# Substitutions in a minibinder against Perkinsus glutathione-specific gamma-glutamylcyclotransferase

One serine of the target, glutathione-specific gamma-glutamylcyclotransferase from Perkinsus, forms hydrogen bonds with each of the last three residues of a 63-residue starting minibinder. All structures and outcomes here are predicted rather than measured, and real binding may differ.

Target sequence: MGYSDTNYVFAYASLMWDGPSMAGIVRTIPATLKGYSREMCIKSYVYRGTRENPGLCMGLKHSPGGHCDGMVLEMDREQMKDTLRRIDQRELVMGAYTREEVVVRTVDGQELLCYTYVVNEAADNYTGEISEDEKIRLICTGVGQKGPSIDYLVNLVMQLEEMGLDPGHLAPLLRRCREKLARGPAH

Starting binder sequence: MDELEEFFSKMSLEELIELQQEVFDSEDFDKIPQEVVILLAREILEKADDGDLEAFLDDPEPN

A model of the two together, with the target as the first chain:
């Protein structure tokens, strides 16, 4: 796992709200990654569900013509080895992601080479291709140590909107989840 | 990787979790192939039940 000559990590989900306060992160910069999109496609067995009734967490997938708005986390170069190790431990511990290198464009027009964490489609906790209705079911029924799976999606959409970023397809997904919960359990 | 998969499959869950922690704590972590890290995670997930996962993943929520 050779490291490239970059001290940037592109965050697109929980690292957007946990990353800015991590030791060794010195700056955050809003940015867009082209050619990828977010998808609720990683099963959550502990935080937002159980193994028997999982919730869903976010993955980043190749998506030609798509984009993903997020944030660059700038690591202090003197602490970079330790900081990246901690992020890798957080992101690689369950095998759901692979660390890859991508180029993002910051809101001020810079192009930066960044590490990011892309779905490992061979992972046991990757959903595979499942229907939108099945995603909605998992989001609406999963509950784990950090609460309901839908709250993860609510928090992500709220954070993107507060930053002036585009939640994209997550907004209609959340709306459909809320509509399902308002109707009550399916019979 | 077949040989490594066989090696990990013979280890107990406790041994795998200890090894994973040693890998993440290694001064040479940046030299460990990412495939090894991913395979180790897969073997742990295959052996762990819900109670094991709750104890093991008592850290910040991954992405």
């Amino acid at each position: 796992m050779g490291y490239s000559d970059t001290n940037y990590v592109f965050a697109y989900a929980s690292l957007m709200w946990d990353g800015p306060s991590m030791a060794g992160i010195v700056r955050t910069i809003p940015a867009t990654l082209k050619g990828y999109s977010r998808e609720m496609c990683i099963k959550s067995y502990v935080y937002r569900g159980t193994r028997e009734n999982p919730g869903l967490c976010m993955g980043l997938k190749h998506s030609p013509g798509g984009h993903c708005d997020g944030m660059v986390l700038e690591m202090d170069r003197e602490q970079m080895k330790d900081t990246l190790r901690r992020i890798d431990q957080r992101e690689l511990v369950m095998g759901a992601y692979t660390r890859e290198e991508v180029v993002v464009r910051t809101v001020d027009g810079q192009e930066l080479l960044c590490y990011t964490y892309v779905v490992n489609e061979a992972a046991d906790n990757y959903t595979g291709e499942i229907s939108e209705d099945e995603k909605i079911r998992l989001i609406c029924t999963g509950v784990g140590q950090k609460g309901p799976s839908i709250d993860y999606l609510v928090n992500l959409v709220m954070q993107l909107e507060e930053m002036g970023l585009d939640p994209g397809h997550l907004a209609p997904l959340l709306r459909r989840c809320r509509e399902k919960l308002a109707r009550g359990p399916a019979h | 990787m077949d040989e490594l998969e066989e090696f990990f499959s013979k280890m107990s869950l406790e041994e795998l979790i200890e090894l994973q922690q040693e890998v993440f704590d290694s001064e040479d972590f940046d030299k460990i192939p990412q495939e090894v890290v991913i395979l180790l995670a897969r073997e742990i997930l295959e052996k762990a039940d819900d109670g094991d996962l709750e104890a093991f993943l008592d850290d910040p929520e991954p992405n």

That serine is target S14, and the binder's tail also meets target Y12, Y47, R48 and E91. The binder's helices cover hydrophobic target residues L92, V93 and M94, while the loop carrying binder F29 and D30 faces target K81, R85 and D88. Below, residues belong to the binder unless assigned to the target. Each variant is made from the current lead, initially the starting design.

(1) Applied to the starting design, F29→D is predicted to disfavor binding. The loop phenylalanine lies against target R85 and D88, whereas the aspartate variant cannot be placed reliably. Losing the ring and bringing a negative charge near target D88 are both plausible causes.

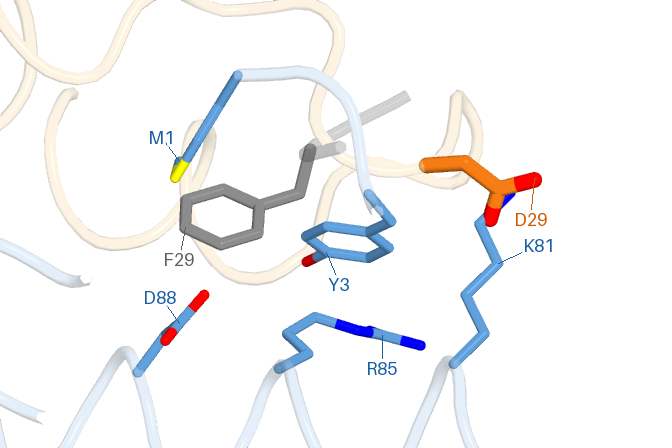
F29→D overlaid on the earlier pose near target K81, R85 and D88, with the old side chain gray, the new one orange and target residues blue. These views use one predicted model apiece and draw its polar contacts as dashes; the text counts only contacts that most of the models share.

(2) The predicted affinity of F24→W + Q34→A + P60→I comes out far behind the current lead. F24 in helix 2 rests on target Q89, L92 and V93, Q34 in helix 3 hydrogen-bonds to the target R99 backbone, and P60 makes only glancing contact. The variant's position is uncertain, and no single substitution can be blamed.

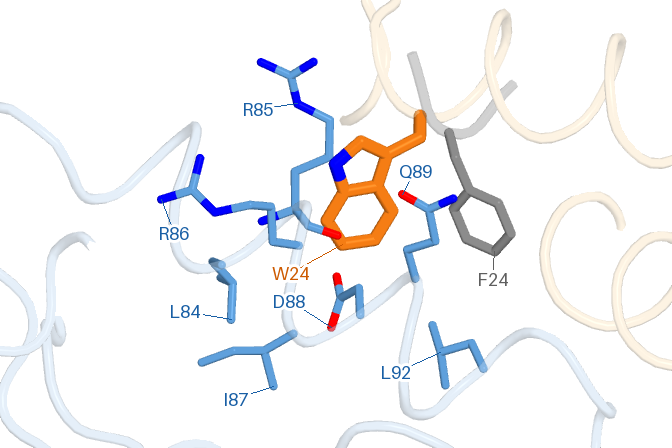
F24→W overlaid on the earlier pose, with target D88, Q89 and L92.

(3) Introducing D50→G is expected to raise binding, and the variant becomes the current lead. D50 in helix 4 hydrogen-bonds to the backbone of target R51, a residue that glycine only grazes. Backbone bonds from I32 and A48 also disappear, while N63 gains contacts with target A13 and L15. The local losses do not explain the improvement, though the tail may seat better.

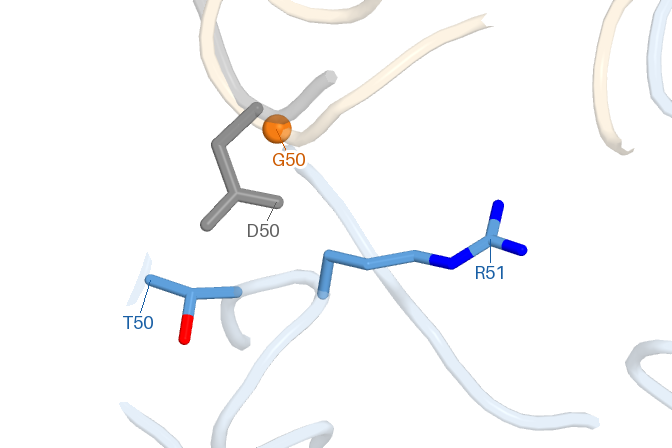
D50→G beside target T50 and R51.

(4) For Q20→M + F24→N + V37→T versus the current lead, the prediction is much weaker binding. Q20 hydrogen-bonds to the target V93 backbone, and F24 and V37 cover target L92. No dependable arrangement emerges for the variant. Methionine cannot replace that bond and the other two side chains become more polar, so any of the three may contribute.

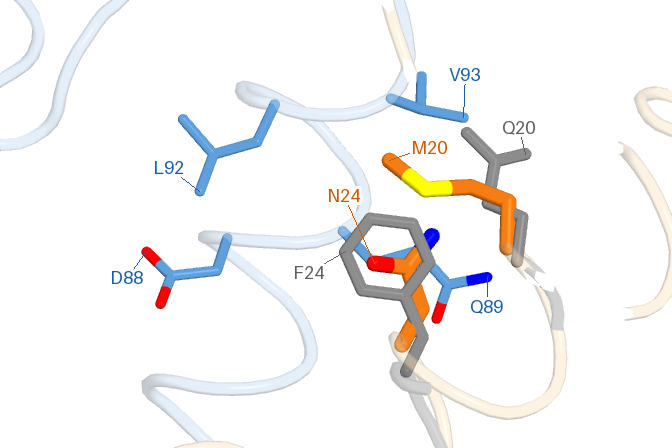
F24→N and Q20→M overlaid on the earlier pose, with target Q89, L92 and V93.

(5) Once G50→D + E61→Y + N63→I is introduced, the modelled interaction weakens. D50 recovers its bond to target R51. In the tail, Y61 touches target Y47 and C57 but loses the salt bridge to target R48, and I63 exchanges side-chain hydrogen bonds for wider packing that includes target A11 and Y117. Their effects cannot be separated here.

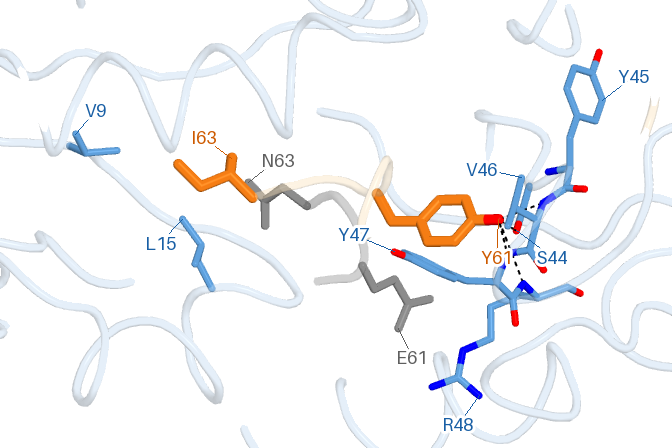
N63→I and E61→Y with target L15, Y47 and R48.

(6) Applied to the current lead, Q20→H + E27→S is computed to disfavor binding. H20 still touches target V93 but lacks glutamine's hydrogen bond to its backbone. Loop position 27 only skims the target with either side chain, making the lost bond the likelier cause, although it is not isolated.

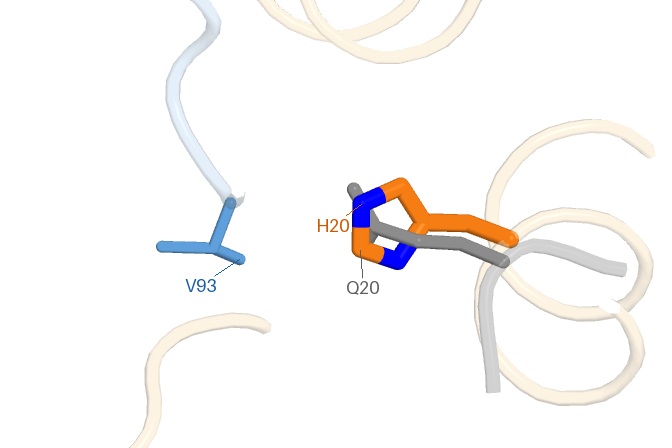
Q20→H beside target V93.

(7) The computed affinity of E61→L falls far behind the current lead. Glutamate pairs with target R48, lies against target Y47, K146 and Y152, and bonds through its backbone to target S14 and R90. Leucine retains only the contact with target Y47. This basic patch appears to need a negative charge, which Y61 also lacks.

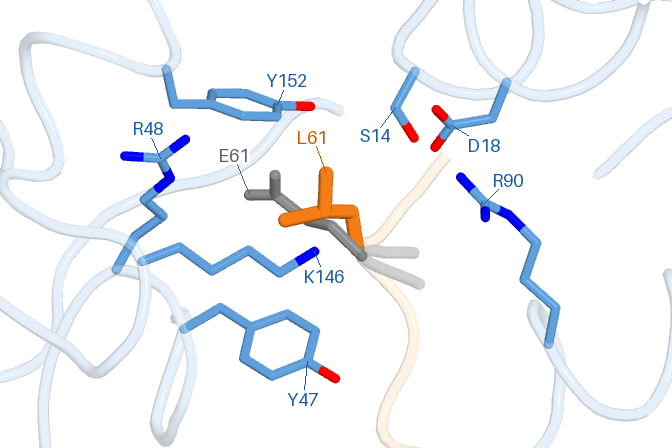
E61→L among target S14, Y47, R48, K146 and Y152.

(8) Introducing D30→G is expected to lower binding sharply. The loop aspartate forms a salt bridge with target K81, and the glycine variant has no well-defined placement. Removing the side chain may both cost contact and leave the loop too flexible.

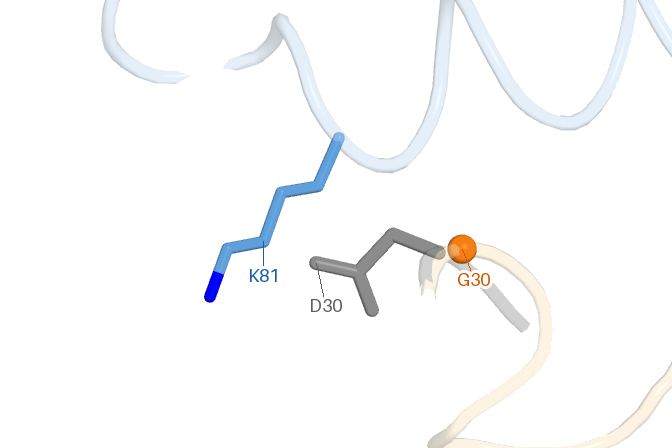
D30→G beside target K81.

(9) Compared with the current lead, E54→G + D58→F is predicted to bind much more weakly. E54 in helix 4 leans on target Q145 and D58 brushes target Y47, but the variant's contacts cannot be assigned with confidence. Glycine may loosen the helix, or phenylalanine may displace the tail.

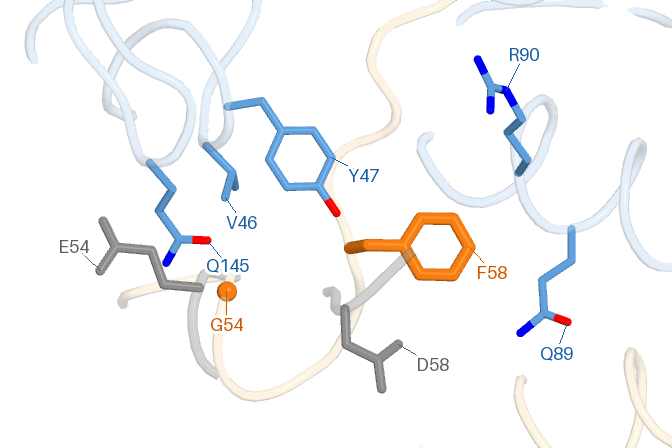
D58→F and E54→G overlaid on the earlier pose, with target V46, Y47 and Q145.

(10) Once Q20→F is introduced, the predicted interaction weakens greatly. Phenylalanine cannot supply glutamine's hydrogen bond to the target V93 backbone, and the binder's placement becomes doubtful. Together with the methionine and histidine variants, this suggests that a flexible amide suits this edge of the hydrophobic patch.

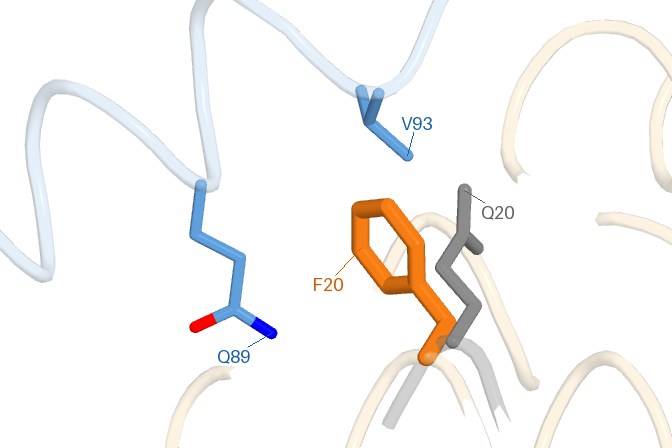
Q20→F with target Q89 and V93.

(11) Applied to the current lead, F29→Y favors predicted binding and is carried forward. The ring stays against target R85 and D88 and adds a hydrogen bond to the latter, which F24 now touches too. The hydroxyl probably complements the same carboxylate that aspartate at this position would repel.

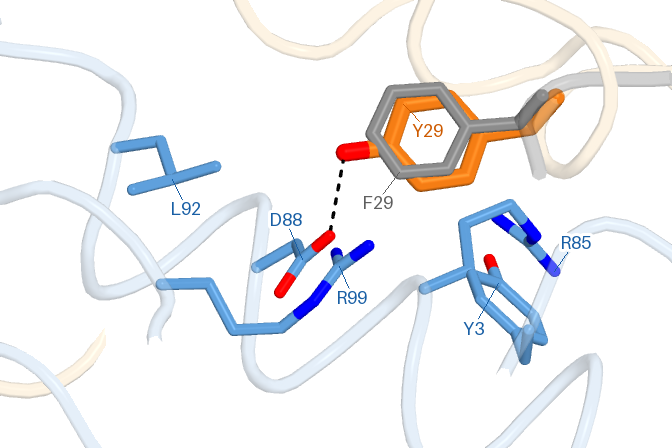
F29→Y with target R85, D88 and R99.

(12) The modelled affinity of P60→Q + N63→Q comes out ahead, and both substitutions join the current lead. Where proline hardly reaches the target, Q60 hydrogen-bonds to target R90. Q63, one methylene longer than asparagine, shifts its side-chain bonds to the backbone of target Y12 and A13 and adds a main-chain bond to target M58. Either substitution, or both, could account for the gain.

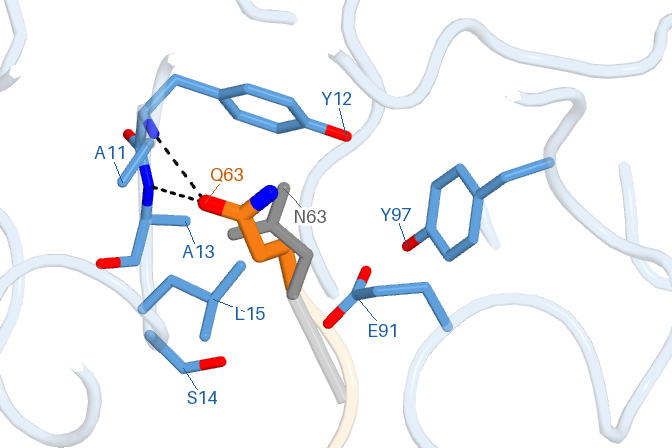
N63→Q among target Y12, A13, S14, L15 and E91.

(13) Introducing Y29→K + D30→E is expected to lower binding substantially. K29 gives up tyrosine's packing and its bond to target D88, and sits near the like charge of target R99. E30 stays acidic but holds neither the salt bridge to target K81 nor the contact with target Y3. The loop seems to lose its grip at both positions.

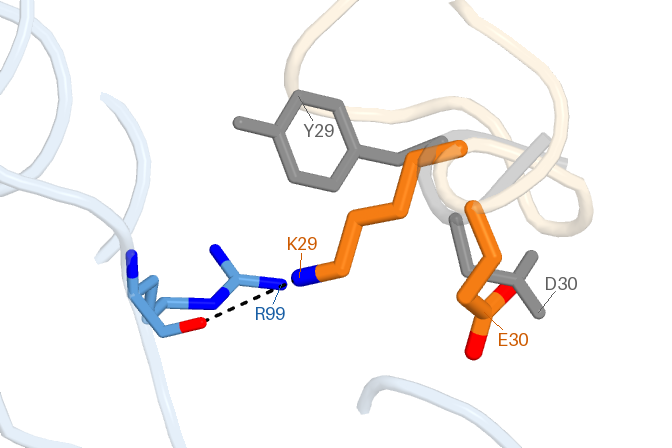
Y29→K and D30→E near target R99, with the earlier binder overlaid on the new pose.

(14) For L45→V + E46→R + G51→A versus the current lead, the prediction is tighter binding, and all three are retained. In helix 3, V45 trades leucine's contacts with target Y45 and N125 for target M94, keeping those with target R51 and D124. A48 regains its backbone bond to target R51. Binder positions 46 and 51 make no lasting contact before or after, though alanine may stabilize helix 4, so the credit remains unassigned.

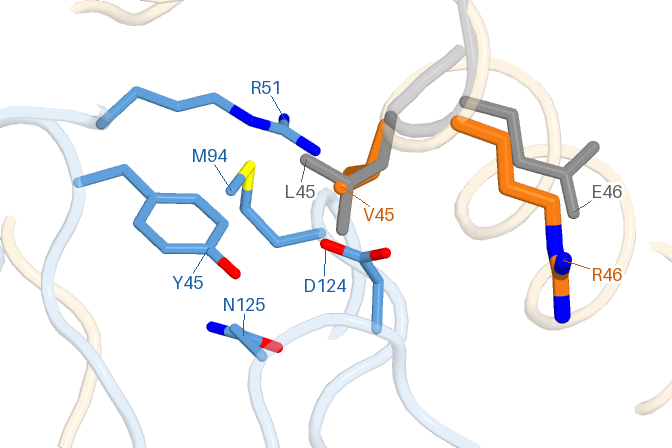
L45→V and E46→R with target Y45, R51, M94 and D124.

(15) Once E27→L + D30→L is introduced, the modelled interaction persists at about the same strength, and the current lead stays. Position 27 remains unengaged. L30 loses the salt bridge but settles against target K81 and L84, suggesting that nonpolar packing can substitute for the charge pair.

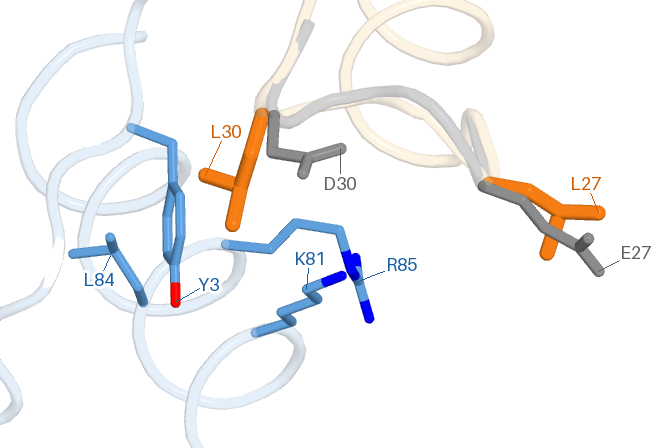
D30→L and E27→L with target Y3, K81 and L84.

(16) Applied to the current lead, D30→R is predicted to disfavor binding strongly. Arginine leaves target Y3 and K81 for target L84 and R99, and hydrogen-bonds to target Y115. Although E27 now pairs with target K81, V37 loses target L92 and L57 loses target V93. A long cation among basic target residues may shift the binder on the hydrophobic patch.

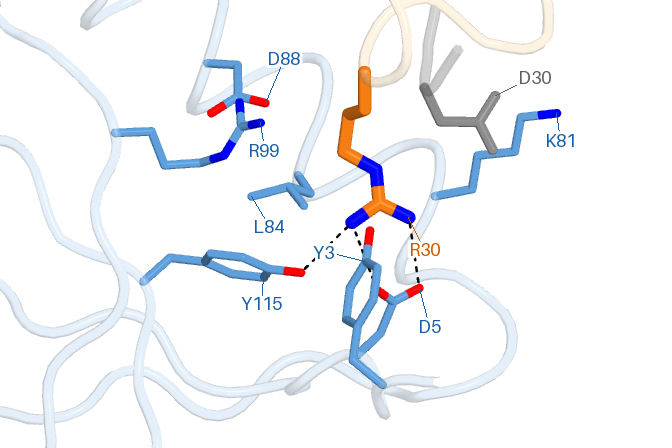
D30→R among target K81, L84, R99 and Y115.

The best design overall is variant 14, which carries F29→Y + L45→V + E46→R + D50→G + G51→A + P60→Q + N63→Q. Its interface is modelled with confidence, and its predicted binding is far better than that of the starting design.

Final binder sequence: MDELEEFFSKMSLEELIELQQEVFDSEDYDKIPQEVVILLAREIVRKADGADLEAFLDDQEPQ

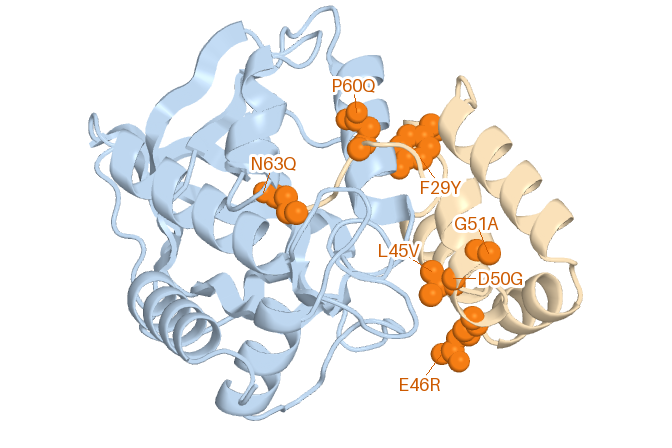
The final complex, with the target pale blue, the binder pale orange and side chains that differ from the start as orange spheres.

Against this target, the predictions favor a tail rich in hydrogen bonds around target S14, with an acid at 61 facing target R48 and glutamines at 60 and 63, supported as a pair. They favor nonpolar cover of target L92, V93 and M94 by F24, V37, V45 and L57, bordered by amides at 20 and 34 that bond to the target backbone. Position 29 does best with an aromatic hydrogen-bond donor, position 50 prefers glycine to aspartate, and position 30 suits a side chain that engages target K81, whether aspartate or apparently leucine. The changes to avoid are a ring at 20, either charge at 29, glycine or arginine at 30, and loss of the carboxylate at 61.